Q: The target is an HPF/RaiA family ribosome-associated protein from a Verrucomicrobiales bacterium: MKLTLTHRNHAPSKSIVELIQKELEALKADLQIDEARVHMERSLTDSPPFTASFHLVTPGPDVIVNATDHTLRAAVLKAFQQIMNKISHRHSKRLHRREVAPAIELSRRRPAGGHRSRP

The starting design is a 94-residue minibinder: GILYPEEYEFVFDENGDIEKLNIEFVLDDDGKVPIDRSYSWEEIEEILERAENNEELSIFDLYVLAIMRAYLEDDTKYPDIKERLEKVAEKLAQ

Predicted structure:
Amino acid sequence: MKLTLTHRNHAPSKSIVELIQKELEALKADLQIDEARVHMERSLTDSPPFTASFHLVTPGPDVIVNATDHTLRAAVLKAFQQIMNKISHRHSKRLHRREVAPAIELSRRRPAGGHRSRP
Amino acid sequence: GILYPEEYEFVFDENGDIEKLNIEFVLDDDGKVPIDRSYSWEEIEEILERAENNEELSIFDLYVLAIMRAYLEDDTKYPDIKERLEKVAEKLAQ
């Protein structure tokens, strides 16, 4: 998994980067992520001032979320909650729409643990 | 004119280590002119070594050191580089 972090008006601390890396690694159990693009911004005028935006490139539909909060850490954690909600909602939606799909077949469509290096 | 970094991009390899730091600097002199710079980890470390050896640094080099100091401010795993950056920052402030 390739990770790119972009910052505007606020550099990330290493502990925030490690939090992001840890949570993305945990997501691999539920989602194959080929590339993660994370944009973090501090607005000089808005409240809450911190925005965290994630774009997860997958073999299936990309996952894109945007969250704001009063601290960068809180915005990042909120963004991860939104990601988890989208993954859960997507799986629930597939189960309800498949006429004869057993749950085992749905889990096989998105095998966890696969990752690709890009040259 | 005033030169400042507007945007930073950290690119990580598959092991989670820093591969590159890309910085979009802006020169604000009767209009904004973007100046893009890219630094490998080795180039960042070389800037730090030059600063430790009292060698001449560009204003871009100074910003790179400041960005890395901010990045490592709350680091608890690798205190050696953090301490080196802090010592250099004290020296440059004199």

Where do they meet?

A: The binder's first strand pairs with the target strand running from L3 to R8. Its second helix and nearby loops face the target's loop around P12 and the helix carrying K14, V17, E18 and Q21. All structures and outcomes here are computed, with no experimental measurement behind them.

Q: What happens with Y71K in the binder's second helix, together with Y78F in a loop?

A: The calculation strongly disfavors the pair, and no reliable complex is predicted. Y71 originally rests against the target's P12, S13, K14 and V17, with a backbone hydrogen bond to K14, which Y78 also touches. Lysine gives up a broad ring and puts positive charge near K14, but this step cannot separate the replacements.

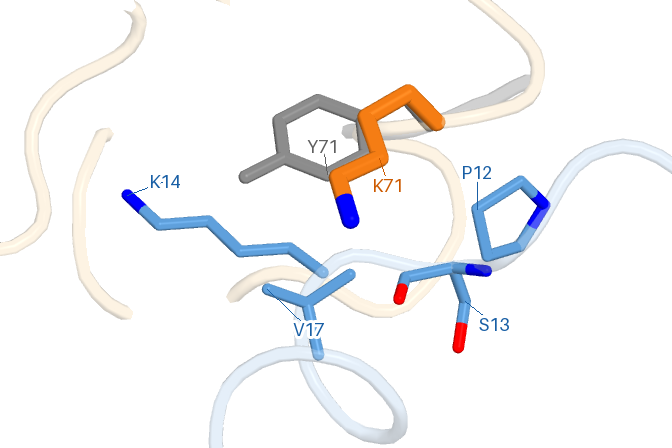
Y71K laid onto the earlier pose near target P12, S13, K14 and V17, with the old side chain gray, the new one orange and target residues blue. Throughout, dashed lines are the polar contacts of just the one model drawn; the text goes by what most predictions agree on, which may be fewer bonds.

Q: What about E9Q, in the binder's first strand?

A: The calculation is indifferent, so E9 stays. Glutamate packs against the target's T4. Neutral glutamine keeps that contact and reaches T6 with a hydrogen bond, while binder D74 loses one to the target's S15 backbone.

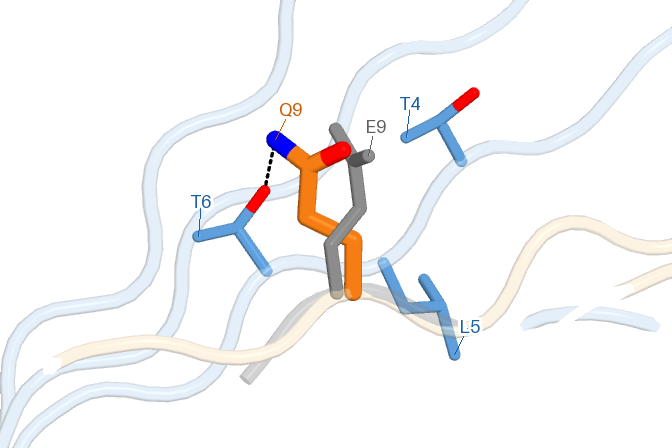
E9Q beside target T4, L5 and T6.

Q: And E6K with Y8V, in the same strand?

A: This pair is favored and becomes the running best. Binder position 6 loses its salt bridge to the target's R8, though neighboring E7 now packs against that arginine. V8 keeps the tyrosine's backbone hydrogen bond and packing with target H7. Valine's preference for strands may help, but neither replacement can be credited alone.

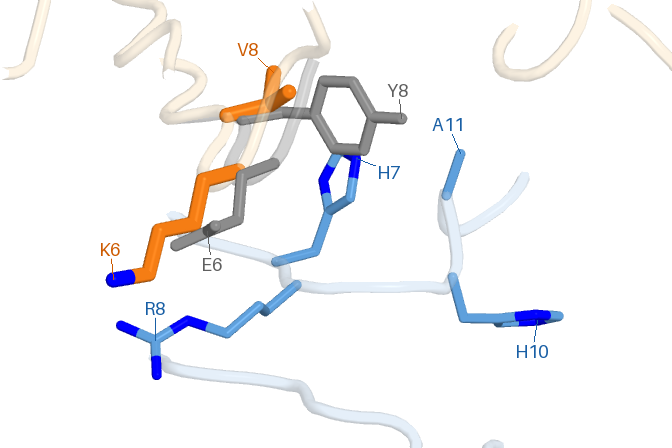
Y8V and E6K near target H7, R8, H10 and A11.

Q: How does Y78D fare in the binder's loop?

A: It makes no real difference and is not kept. In the running best, Y78 only grazes the target's K14. Aspartate does likewise, forming no salt bridge despite its complementary charge.

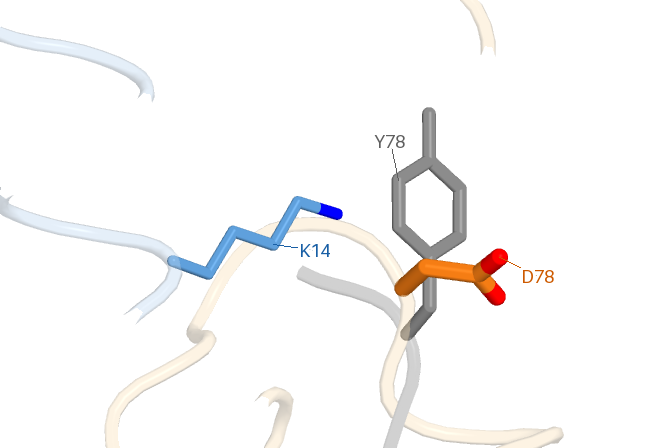
Y78D near target K14.

Q: What does Y71R do in the second helix?

A: It is heavily disfavored. The tyrosine lies against the target's S13, K14 and V17, whereas with arginine the prediction finds no dependable arrangement. Since nothing else changes, position 71 itself matters, probably because a flexible, charged chain replaces the ring's packing surface poorly.

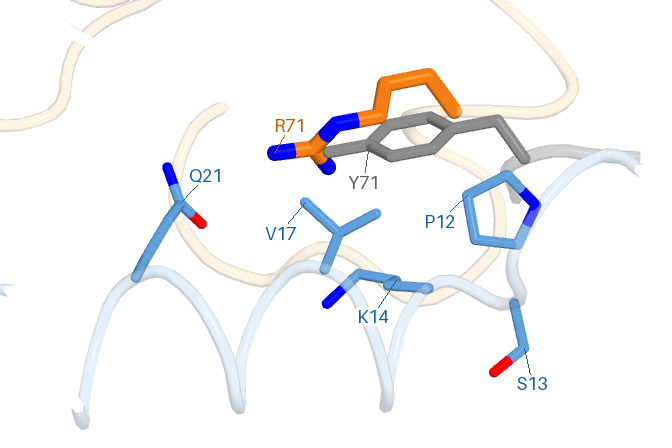
Y71R with target P12, S13, K14, V17 and Q21.

Q: How about E9N in the strand?

A: The calculation disfavors it. Asparagine hydrogen-bonds to the target's T6 but gives up the packing on T4. Glutamine retains that packing and does no harm on the starting design, so the shorter reach may be the cost here.

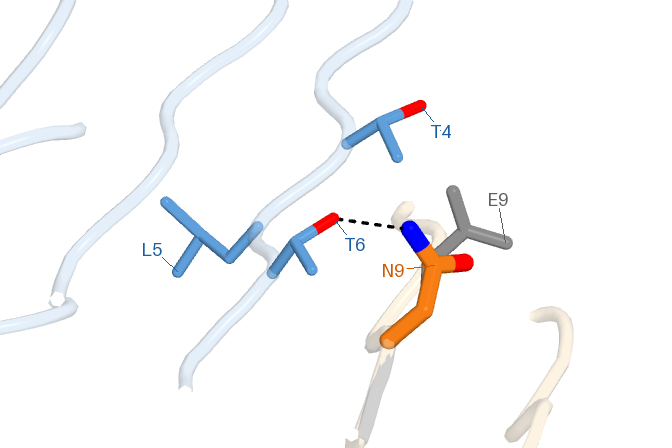
E9N beside target T4, L5 and T6.

Q: What comes of A70V, in the second helix?

A: The result is level with the running best, and alanine stays. A70 just brushes the target's A11 and S13, and valine brushes only A11. The added hydrophobic bulk finds little to pack against.

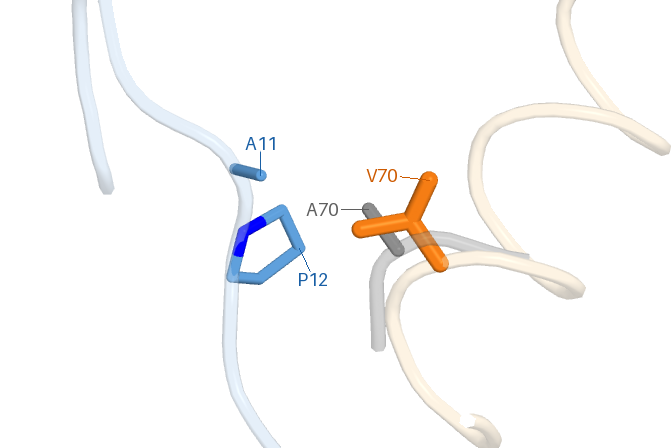
A70V near target A11 and P12.

Q: And E7H in the binder's strand?

A: It is strongly disfavored, leaving no trustworthy model of the complex. E7 packs against the target's T6 and R8 and forms a salt bridge with R8. Histidine removes the negative charge and introduces a ring, and this step alone cannot say which matters.

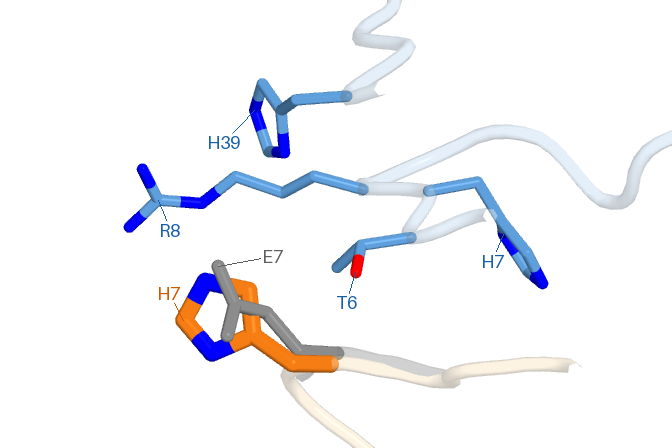
E7H with target T6, H7, R8 and H39.

Q: What about V11E, further along that strand?

A: The calculation has no preference, so valine remains. V11 packs against the target's T4, while glutamate only skims K2, L3 and T4. Elsewhere, binder K6 gains a backbone hydrogen bond to target N9 and binder D74 loses its hydrogen bonds, so the shifts may offset each other.

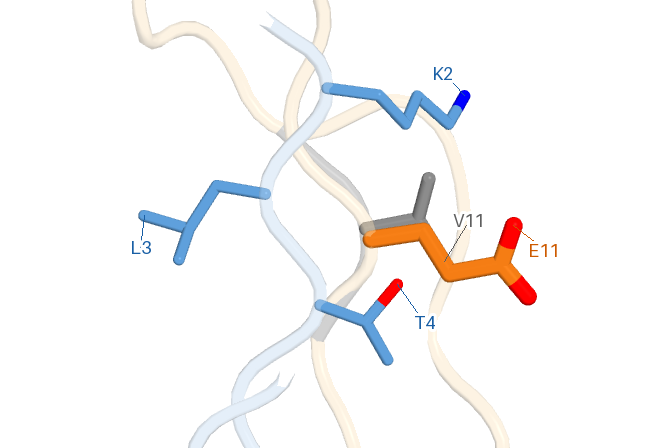
V11E beside target K2, L3 and T4.

Q: How do F10V in the strand and Y71E in the helix fare together?

A: They are disfavored by a wide margin, and the predicted docking becomes unreliable. F10 pairs its backbone with the target's L5 and packs against L5 and H7, while Y71 covers S13, K14 and V17. Both rings disappear at once, so the blame cannot be divided, though the outcome fits the earlier losses of Y71.

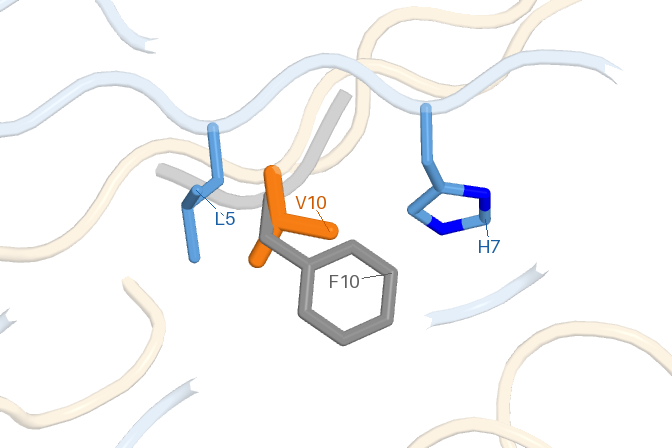
F10V with target L5 and H7.

Q: What happens with E7S?

A: It is neither favored nor disfavored, and E7 stays. Serine loses the salt bridge and only lightly touches the target's T6, H7 and R8, while binder K6 now packs against R8. The bridge thus appears dispensable, and histidine's trouble may come from its shape instead.

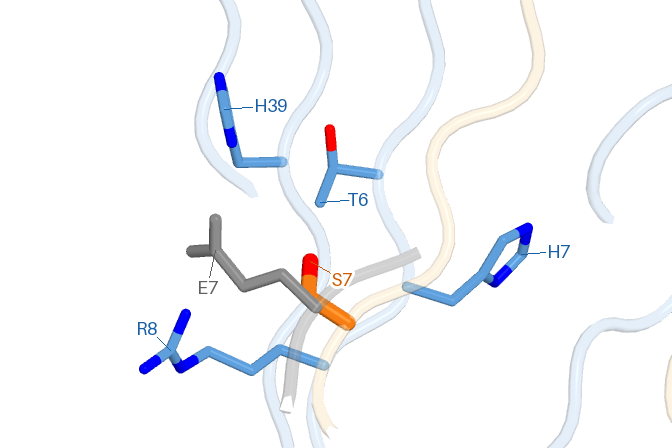
E7S with target T6, H7, R8 and H39.

Q: And G16V, in the loop after the binder's first strand?

A: The calculation sharply disfavors it and yields no convincing complex. The backbone of G16 hydrogen-bonds to the target's Q21. Glycine fits tight spaces and adopts backbone angles that branched valine cannot, and either property could explain the result.

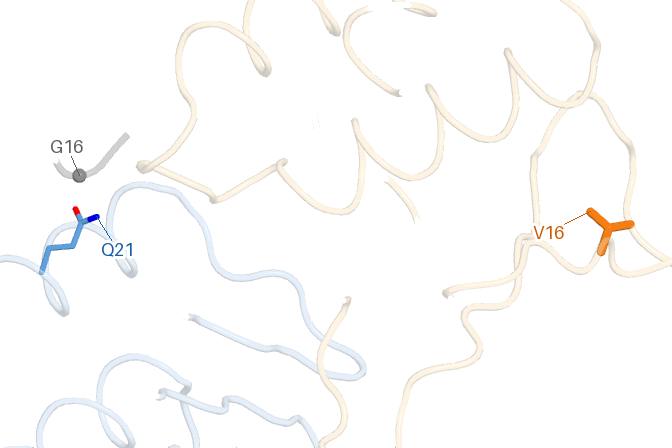
G16V laid onto the earlier pose beside target Q21.

Q: What does Y78E do?

A: It leaves the outcome essentially unchanged and is set aside. Glutamate reaches further than aspartate, yet like the tyrosine it makes only glancing contact with the target's K14. This position seems peripheral.

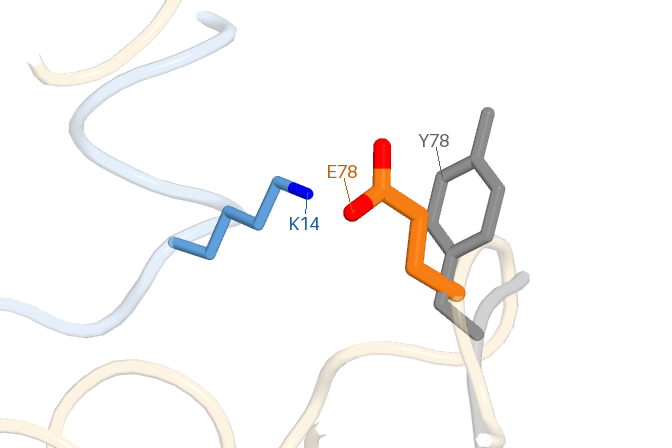
Y78E near target K14.

Q: How does F10K fare?

A: It comes out even with the running best, so phenylalanine stays. Lysine keeps the backbone pairing with the target's L5 and trades the ring's packing on L5 and H7 for a hydrogen bond to H7. An aromatic side chain is apparently not required here.

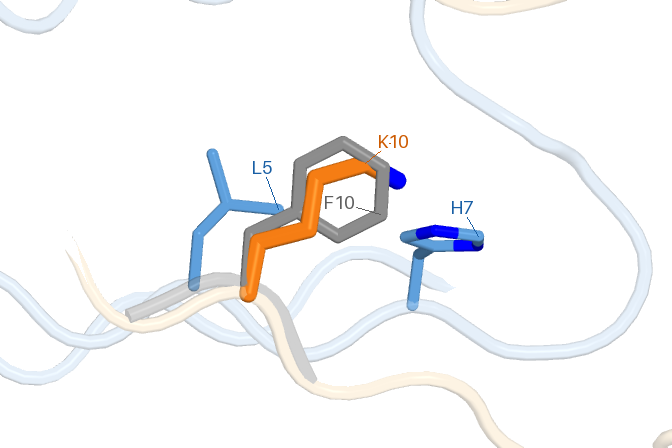
F10K with target L5 and H7.

Q: What about D75Q, in the loop after the second helix?

A: This replacement is disfavored. D75 packs against the target's K14 and forms a salt bridge with it, whereas neutral glutamine merely grazes V17. Binder F12 also loses contact with V17, and G16 loses its hydrogen bond to Q21. The charge pair may help seat the binder against the target's helix.

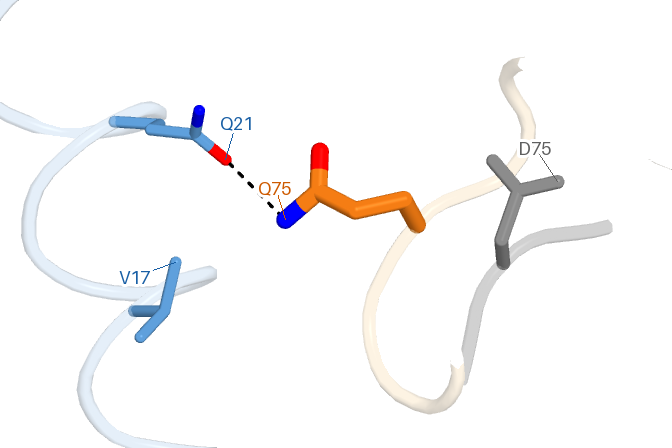
D75Q near target V17 and Q21, with the old binder laid onto the new pose.

Q: And F10L?

A: The calculation strongly favors it, making it the running best. Leucine keeps the backbone bond to the target's L5, and its packing shifts from L5 and H7 to H7 and P12. Binder V8 trades packing on H7 for P12 and adds a backbone hydrogen bond to H7, while K6 pairs with the target's N9 backbone. Binder D74 loses hydrogen bonds to S13 and S15. A compact hydrophobic side chain plausibly lets the strands settle together better than phenylalanine or lysine does.

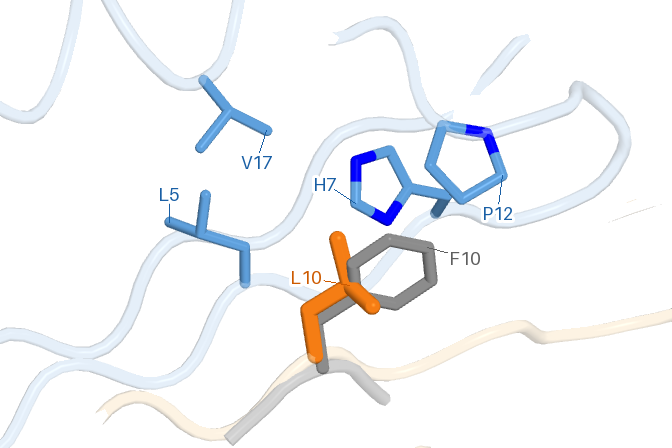
F10L with target L5, H7, P12 and V17.

Q: What comes of F12M, in the same strand?

A: It is favored and joins the running best. Methionine preserves the backbone bond to the target's L3 and the packing on L3 and L5, but drops the contact with V17. Its flexibility may suit this hydrophobic patch, though the contacts alone do not explain the gain.

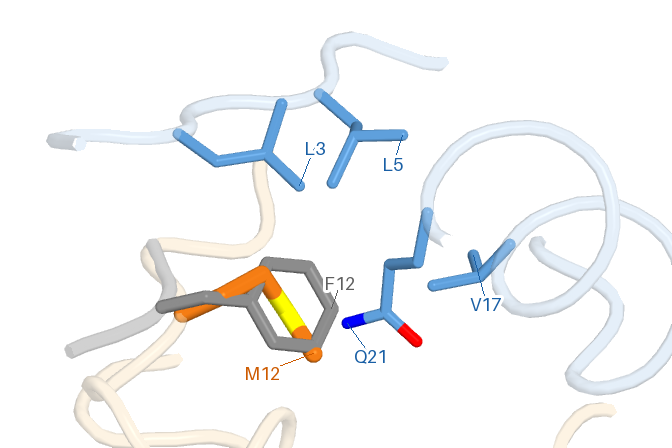
F12M with target L3, L5, V17 and Q21.

Q: How does E9Q fare on this running best?

A: Here the calculation disfavors it, so E9 stays. Glutamate now hardly touches the target's L5 and T6, while glutamine packs against T4 and hydrogen-bonds to T6. Those added contacts do not account for the decline. A replacement that is neutral in one design can be costly in another.

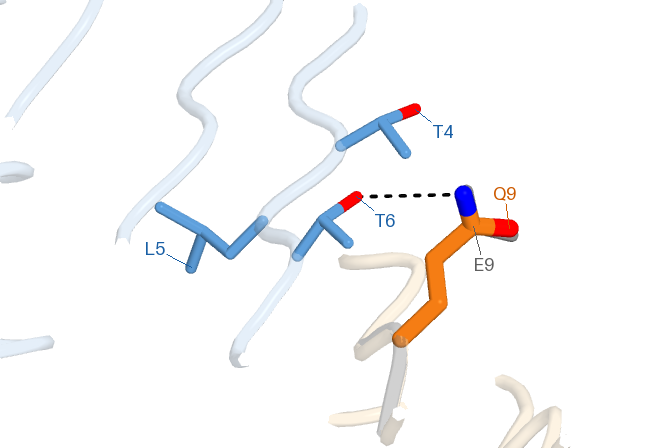
E9Q in the running best, beside target T4, L5 and T6.

Q: Which design is best overall?

A: The one carrying E6K, Y8V, F10L and F12M. The calculation favors it strongly over the start and predicts its interface with confidence.

Its sequence is: GILYPKEVELVMDENGDIEKLNIEFVLDDDGKVPIDRSYSWEEIEEILERAENNEELSIFDLYVLAIMRAYLEDDTKYPDIKERLEKVAEKLAQ

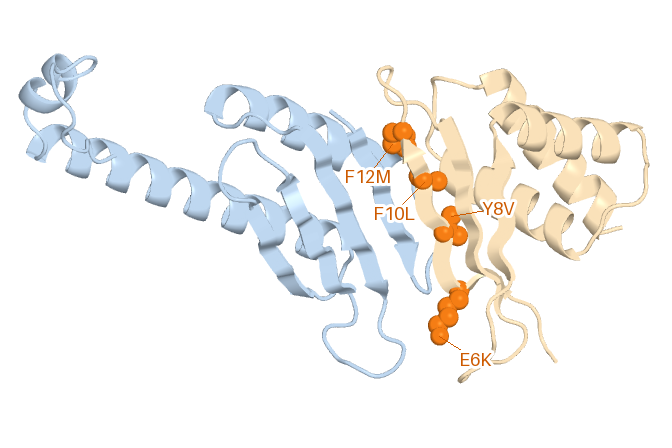
The final complex, with the target pale blue, the binder pale orange and side chains that differ from the start as orange spheres.

Q: What does this target want from a binder?

A: The predictions favor a strand whose backbone pairs with the target's L3, L5, H7 and N9 through binder positions 12, 10, 8 and 6. They prefer moderately sized hydrophobic side chains along it: leucine at 10 against H7 and P12, and methionine at 12 against L3 and L5. Valine at 8 and lysine at 6 are supported only as a pair.

Around the target's helix, they favor keeping the binder's Y71 ring across P12 to V17, the negative charge of D75 beside K14, and glycine at 16 beside Q21. Binder positions 11, 70 and 78 tolerate the replacements tried without gaining from them, as does position 7 with serine.

The predictions argue against charged residues at binder position 71, histidine at 7, valine at 16, glutamine at 75, and amides at 9, where an added hydrogen bond to the target's T6 never brings an advantage.